# Mutations in a minibinder against a Pseudomonas PTS sugar transporter subunit IIA

The binder covered a patch of the Pseudomonas PTS sugar transporter subunit IIA where the leucines and alanines of a helix lay beside a loop isoleucine and a strand histidine, bordered by arginines and acidic residues. All structures and binding outcomes here were computed, and none was tested by experiment.

Target sequence: MSKVARYLQVEDILLAVNVTNKQRLFEQVGQHLQETRQLPADWVAASLWRRELAASTAIGEGVAVPHARLAELDRIHALYLRPQTAMAFAAPDQQPVSDILVLLVPAPADQQHLDLLADTARLFTNPRFRQALLRCTAPMQVKQLFDHW

Starting binder sequence: SDKEDEMLIRFLLNNYDEFLESEGAKEAIAKLLIKDAKSPKLRKIAKEGLKELKKAENKEEQRKVFEKMKKKFDQ

This is the structural model for those sequences.
């Protein structure tokens, strides 16, 4: 089981999301966390956007791991999103992104946070995982894939 | 696979400044590469890099070590 699976709840798995650019994506994430966790939507979106502007969080092969540190957080939050249409993310291989794993962590960062980021990236670099994920059509299937991988 | 290792190293090296604020940040990345890399090539490069990072006195010296690691991996 990957380290990220423990932070990913079924309600945080959003399939067929109707977004076409990073700004709308981060607004959607902010709105979701405001509704489910009472986090300020604008702060979440702004923090993700600020981090993304420094350098793209796409890793290639259709994967991005947008992330941000928020001092207000008391725990790590993870979301998985699949847009209806793969979207531009300024990826190093110039491929549009269809697998998006968002990580929000408390500040300051420590070894645990780096381990989580590395584990998450390693998971998505595995083509077998990406293929299994592509076959999932419901949030529970995605959750079970993360839990049992 | 070498492709999986390439994606991992590219992601971590492009994101380390944002995620890690401490002076030990680059050493932590090198230790993760030693632990997580599947290829002996990347592990050897990371071990040599960690040794140099322990000698680095500032962030600029650390950045130079990381650029050297990237260059060796691409060879």
């Amino acid at each position: 089981m990957s380290k990220v699976a423990r932070y990913l709840q079924v309600e945080d798995i959003l399939l067929a999301v109707n977004v076409t650019n990073k700004q709308r994506l981060f607004e959607q994430v902010g709105q979701h966390l405001q509704e489910t966790r009472q986090l300020p939507a604008d702060w979440v979106a702004a923090s993700l956007w600020r981090r993304e502007l420094a350098a793209s969080t796409a890793i290639g092969e259709g994967v991005a791991v947008p992330h941000a540190r928020l001092a207000e957080l008391d725990r790590i939050h993870a979301l998985y999103l699949r847009p209806q249409t793969a979207m531009a993310f300024a990826a190093p291989d110039q491929q549009p992104v269809s697998d998006i794993l968002v990580l929000l962590v408390p500040a300051p960062a420590d070894q645990q946070h780096l381990d989580l980021l590395a584990d998450t990236a390693r998971l998505f670099t595995n083509p077998r995982f990406r293929q299994a994920l592509l076959r999932c059509t419901a949030p529970m299937q995605v959750k079970q894939l993360f839990d049992h991988w | 696979s070498d492709k999986e290792d390439e994606m991992l190293i590219r992601f971590l090296l492009n994101n380390y400044d944002e995620f890690l604020e401490s002076e030990g940040a680059k050493e932590a990345i090198a230790k993760l590469l030693i632990k997580d890399a599947k290829s002996p090539k990347l592990r050897k490069i990371a071990k040599e890099g960690l040794k140099e990072l322990k000698k680095a006195e500032n962030k600029e010296e650390q950045r130079k070590v990381f650029e050297k690691m990237k260059k060796k991996f691409d060879q």

The 75-residue binder met this surface mainly through helix 1, with further contacts from the following loop and helix 2. Each candidate was made from the parent sequence, the best design up to that point, and mutations were carried forward only where stated.

## E4L+M7D+E21Q+L32D

E4L+M7D+E21Q+L32D was predicted to be deleterious, and the candidate could not be placed reliably on the target. In the parent, binder M7 had rested against target I59, G60, E61 and T125. An aspartate would plausibly suit that partly nonpolar, partly acidic site poorly, although no mutation was isolated.

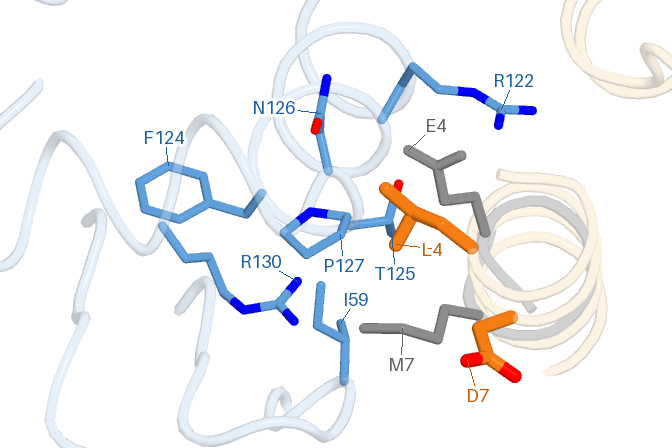
E4L and M7D laid onto the parent's pose near target I59, T125 and P127, with old side chains gray, new ones orange and target residues blue. These views use one predicted model apiece and draw its polar contacts as dashes; the description keeps to bonds found in a majority of the models.

## E4S+L8Y+F11L+I29E

With E4S+L8Y+F11L+I29E, predicted affinity decreased and the binding mode became uncertain. Binder F11, in helix 1, had spanned target I59, H67, L117 and A121. A smaller leucine may have underfilled that space, but the other mutations could also have contributed.

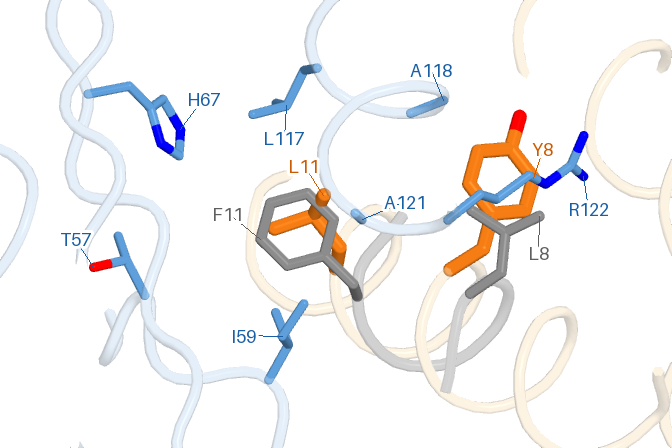
F11L and L8Y beside target I59, H67, L117, A121 and R122.

## F11H+F19R+L20I

The F11H+F19R+L20I candidate was predicted to bind worse and had no dependable pose. Both mutated phenylalanines had covered nonpolar surface, with F19 lying on target H113, L114 and L117. Polar or charged replacements probably matched that surface less well.

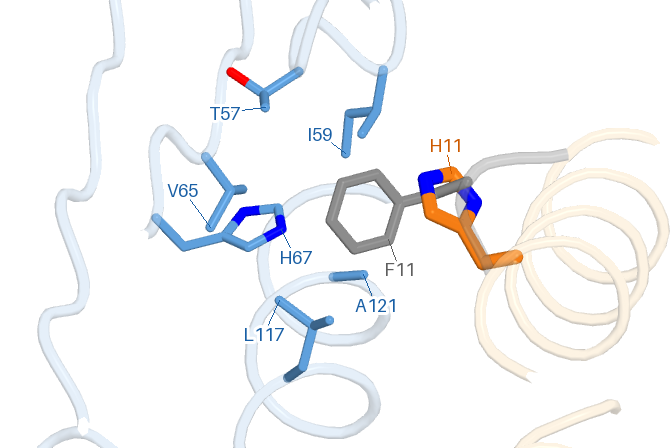
F11H superimposed on the parent's pose, among target I59, V65, H67 and L117.

## S22G

S22G was predicted to be neutral. Neither serine nor glycine at this binder loop position touched the target consistently, which fitted the outcome. Elsewhere, binder L8 gained a contact with target A121.

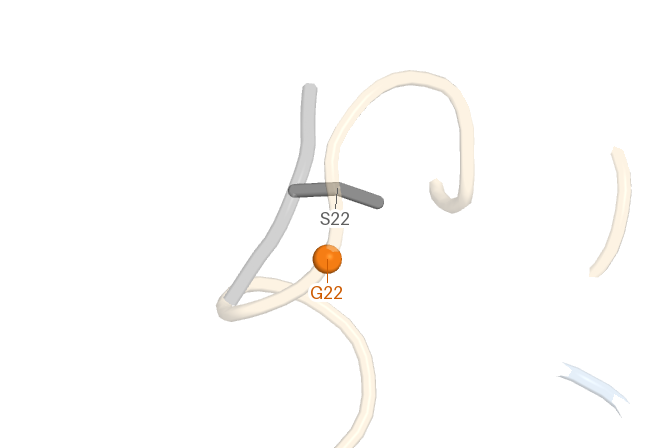
S22G, with no target residue near enough to be drawn.

## D5N+E21D+I29D+K35E

The modelled interface deteriorated with D5N+E21D+I29D+K35E, leaving the new contacts unresolved. Binder E21 and K35 had formed salt bridges with target R69 and D115, respectively, and binder I29 had touched target L114. Adding acids to helix 2, near target L114 and D115, may have been unfavorable.

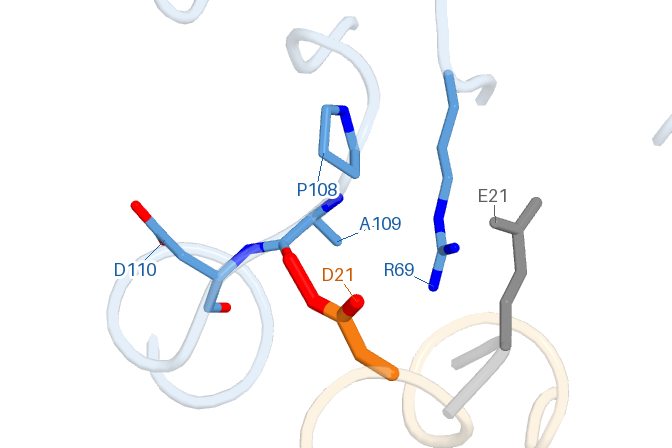
E21D near target R69, A109 and D110.

## L8F+F11M+E18Q+L20F

L8F+F11M+E18Q+L20F was predicted to be damaging, and no well-defined complex emerged. This was another unfavorable combination lacking the phenyl ring of binder F11. The pattern suggested that the ring mattered, although it had never been changed alone.

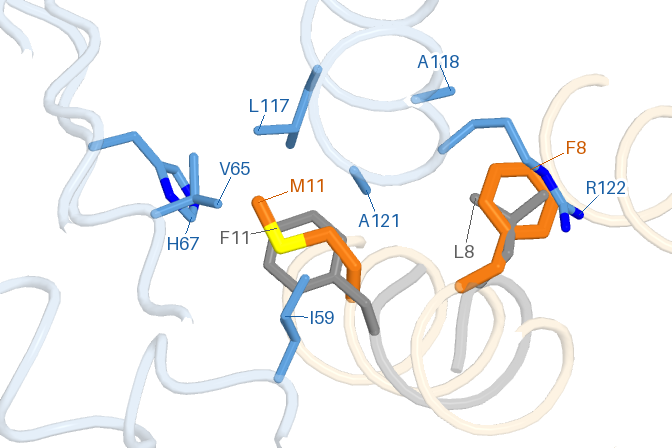
F11M and L8F beside target I59, H67, A121 and R122.

## E18Y

E18Y was predicted to be tolerated, without a gain. In helix 1, the glutamate had lain against target R51. Tyrosine kept that contact and added packing and a backbone hydrogen bond with target R69, so extra contacts did not necessarily raise predicted affinity.

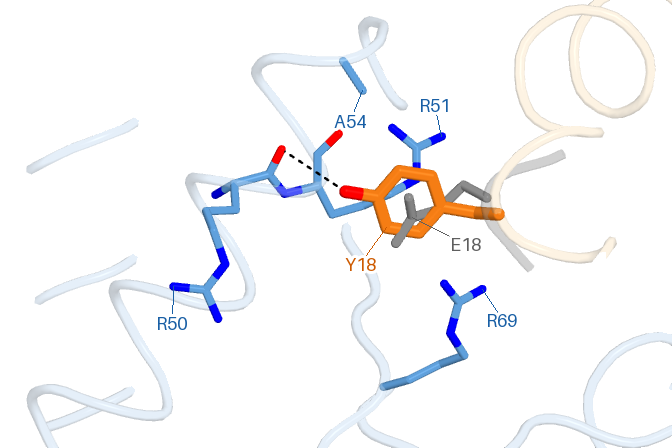
E18Y near target R51, A54 and R69.

## E21D+L32E+K71E

Predicted affinity was essentially unchanged by E21D+L32E+K71E. The shorter binder D21 lost the salt bridge to target R69, which was apparently dispensable. Binder position 32 exchanged packing on target L114 for a salt bridge with R122, perhaps offset by repulsion from target D115. Position 71 remained outside the interface.

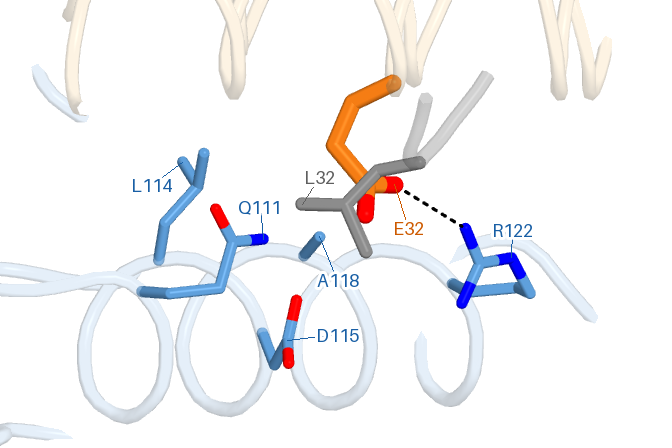
L32E beside target L114, D115 and R122.

## L8Y+L20F+L32K+F66M

L8Y+L20F+L32K+F66M was predicted to bind far better and became the parent sequence. Binder L8 had touched only target R122, whereas tyrosine also covered A118 and A121. Loop position 20, previously without a lasting contact, now reached target D110, Q111 and L114. In helix 2, K32 formed salt bridges with target D115 and D119 and lay against A118. Binder M66 made no stable contact, and R10 left target P92.

Broader aromatic packing and complementary charge were both plausible causes, but their shares could not be separated. L8Y and L20F had each appeared in an unfavorable candidate, showing how little a combination can reveal about one member.

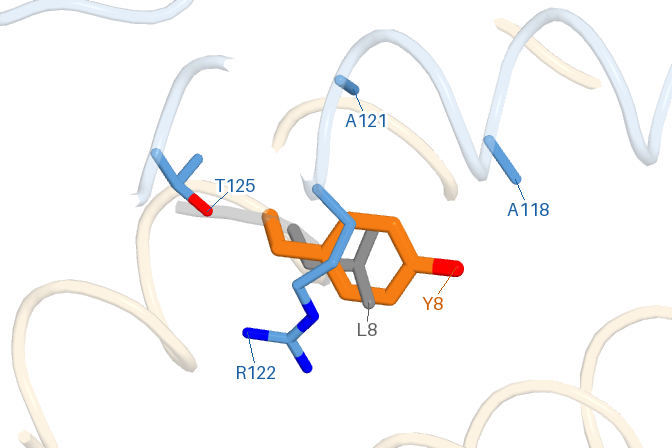
L8Y beside target A118, A121, R122 and T125.

## K3H+S22G+F73W

K3H+S22G+F73W was predicted to be beneficial, and all three mutations were carried forward. Early in helix 1, histidine replaced the lysine's salt bridge to target E61 with a hydrogen bond and packing. Binder G22 and W73 stayed off the target. Binder E4 gained a backbone hydrogen bond to target R122, while K32 lost its bridge to target D115 and approached the target's own K3. These mixed changes did not clearly explain the gain.

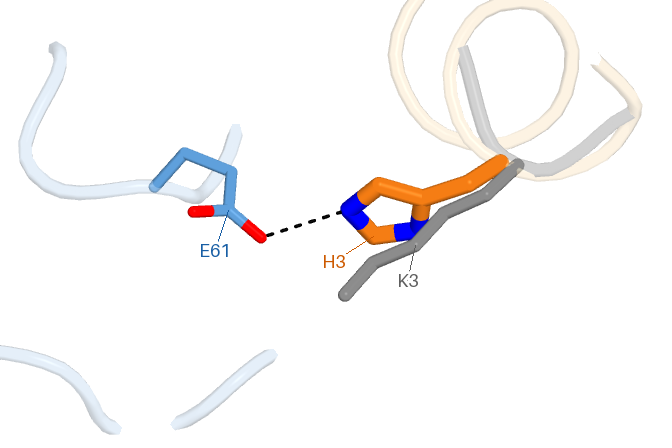
K3H next to target E61.

## E18Y in the updated parent

In this background, E18Y was again predicted to be neutral. The glutamate already touched target R51 and made a backbone hydrogen bond to R69. Tyrosine added packing on target H67, A68 and R69 and a bond to the R69 backbone, but binder N15 lost its hydrogen bond to target H67.

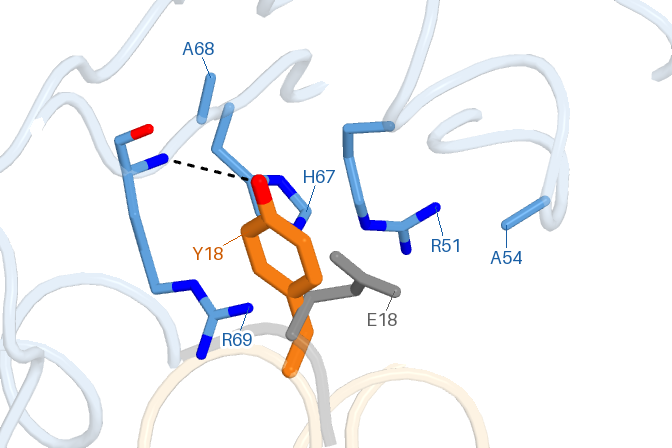
E18Y among target R51, H67, A68 and R69.

## Y16L

The modelled interface improved with Y16L, which entered the parent sequence. The helix 1 tyrosine had made no persistent target contact, whereas leucine settled against target L117 and A118, probably because a compact aliphatic group fitted this nonpolar helix face. Nearby, binder N15 traded its hydrogen bond to target H67 for backbone-mediated bonds with R51 and S56, and binder F19 reached target A68.

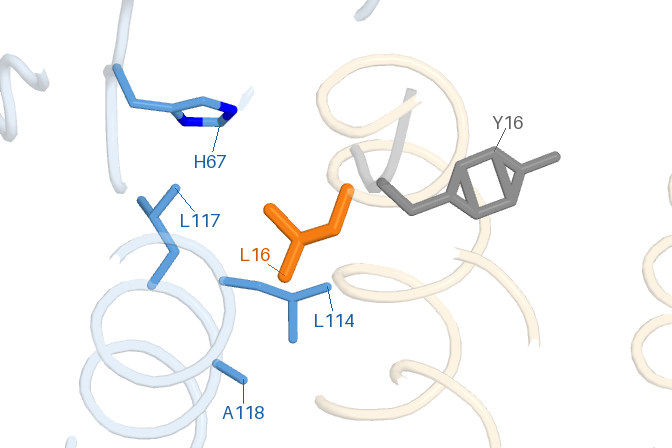
Y16L near target H67, L114, L117 and A118.

## H3K+Y8L+N15Q+F20L

Predicted affinity decreased sharply with H3K+Y8L+N15Q+F20L, which restored three starting residues. Binder position 8 lost target A118, position 20 lost target H113 and L117, and L16 came away from the same helix. The longer Q15 hydrogen-bonded to target R51 and H67 but not S56. Reduced coverage of the target helix was a likely contributor, though no single mutation could be blamed.

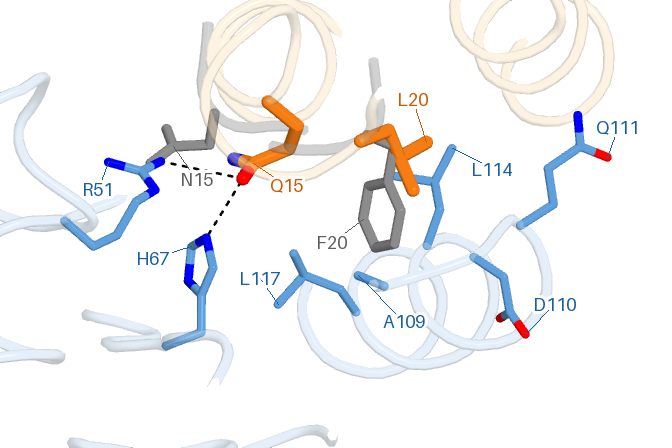
N15Q and F20L with target R51, H67, A109, L114 and L117.

## N15Y

N15Y alone was predicted to be highly damaging. The helix 1 asparagine had hydrogen-bonded to target R51 and the S56 backbone while touching T57 and H67. Tyrosine retained only the H67 contact. The site appeared to need a small polar group, whose bonding geometry a bulky ring could not reproduce.

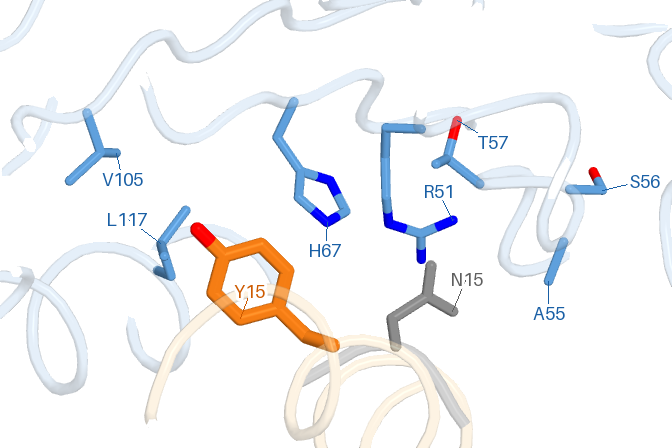
N15Y among target R51, S56, T57 and H67.

## Y8L+L33I+D36Y

The Y8L+L33I+D36Y candidate was predicted to bind far worse. Binder positions 8 and 16 again lost target A118. In helix 2, Y36 lay against target R122 without the aspartate's backbone hydrogen bond, while position 33 stayed clear of the target. The salt bridge from binder D5 to R122 also disappeared. The recurrence of Y8L pointed to a role for the tyrosine, without proving it.

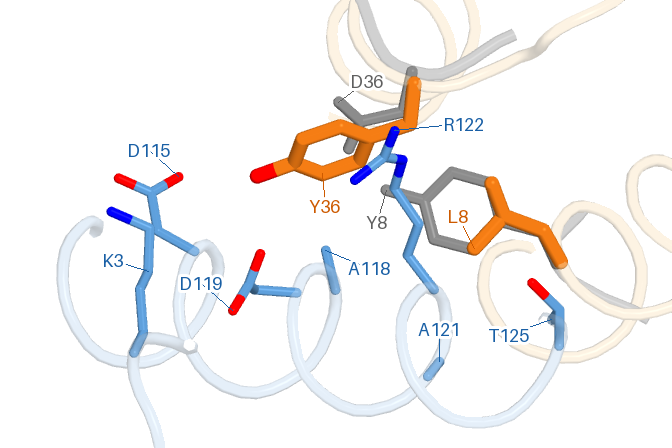
Y8L and D36Y near target A118, D119, A121 and R122.

## H3K+F19Y+K32A+W73F

H3K+F19Y+K32A+W73F was predicted to be strongly deleterious, and its placement on the target was unreliable. Binder F19 had been surrounded by target R51, H67, A68, R69, V105 and L117, possibly leaving little room for a hydroxyl. Alanine at position 32 also could not keep the salt bridge to target D119. The individual effects remained unknown.

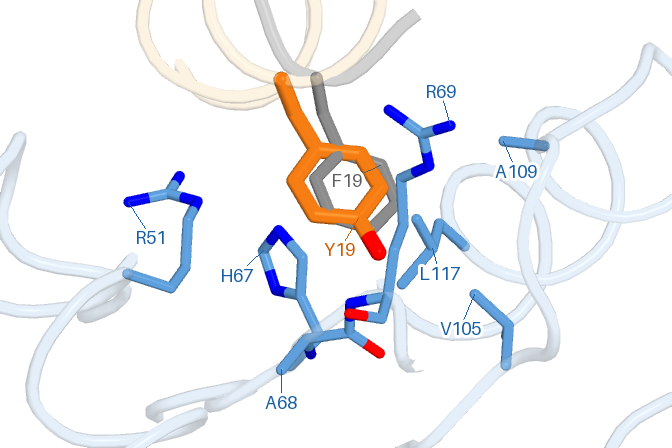
F19Y among target H67, A68, R69, V105 and L117.

## F11W+L16R+D36P

The modelled interface deteriorated greatly with F11W+L16R+D36P. Binder W11 kept most of the phenylalanine's contacts and hydrogen-bonded to the backbone of target T57. However, R16 lost the leucine's packing on target L117 and A118, and P36 only grazed target R122. A charge facing nonpolar surface, a proline in helix 2 or the larger ring could each have contributed.

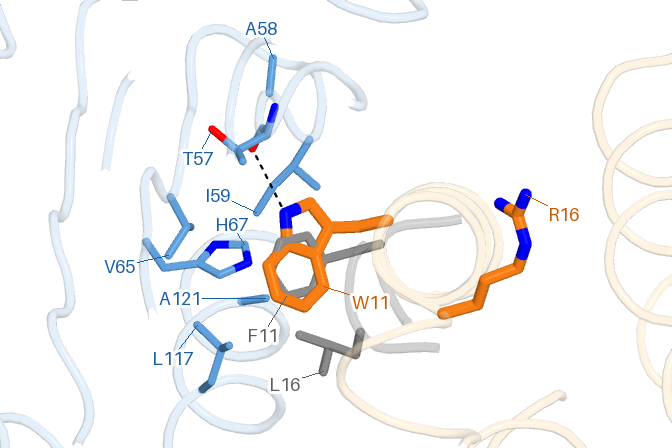
F11W and L16R beside target T57, I59, H67, L117 and A121.

## E4R

E4R caused a large decrease in predicted affinity. The helix 1 glutamate had rested on target T125 and P127. Arginine touched target T125 and N126 and bonded to the T125 backbone, while binder N15 lost its bond to target S56. Positive charge near target R122 may have been unfavorable, but the contacts did not account for so large an effect.

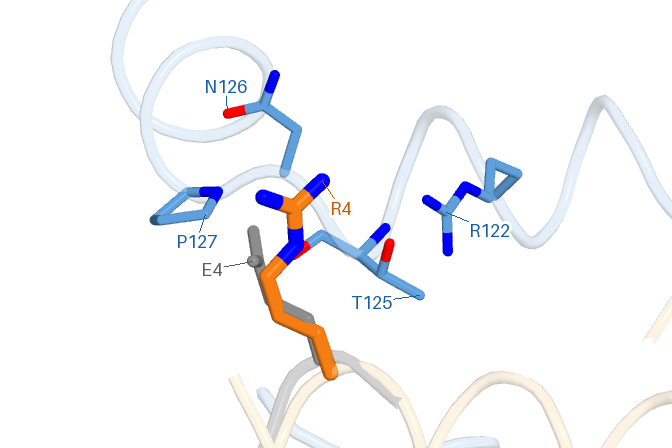
E4R near target R122, T125, N126 and P127.

## The final design

The best design was the Y16L candidate, which carried K3H+L8Y+Y16L+L20F+S22G+L32K+F66M+F73W relative to the start. It was predicted to bind far better than the starting design, with a confidently modelled interface.

Final binder sequence: SDHEDEMYIRFLLNNLDEFFEGEGAKEAIAKKLIKDAKSPKLRKIAKEGLKELKKAENKEEQRKVMEKMKKKWDQ

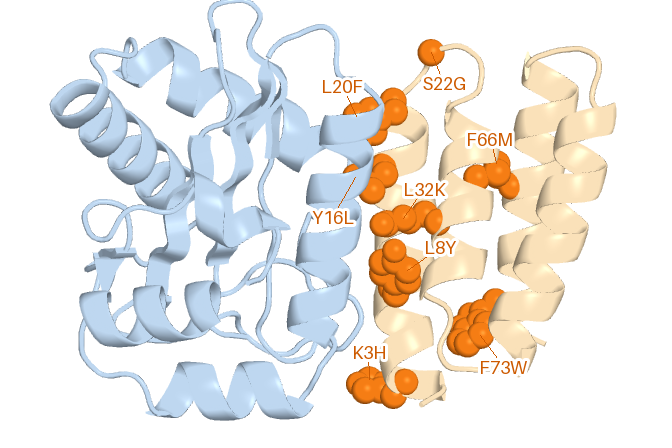
The final complex, with the target pale blue, the binder pale orange and side chains that differ from the start as orange spheres.

## What the predictions favored

The predictions favored continuous nonpolar coverage of the target helix from H113 to R122 and of the adjoining surface around I59 and H67. Binder M7, Y8, F11, L12, L16, F19 and F20 supplied it. Leucine at position 16 was supported by a single mutation, whereas the case for tyrosine at 8 and phenylalanine at 11, 19 and 20 rested on combinations.

Among the binder's polar positions, single mutations supported asparagine at 15, bonded to target R51 and S56, and glutamate over arginine at 4. Histidine at 3 beside target E61 and lysine at 32 opposite target D119 accompanied predicted gains, while positions 18, 21 and 22 tolerated some change. The predictions argued against a bulky ring at 15 or arginine at 4 and, less directly, against shrinking the interface aromatics or placing charges at binder positions 7, 16 and 19.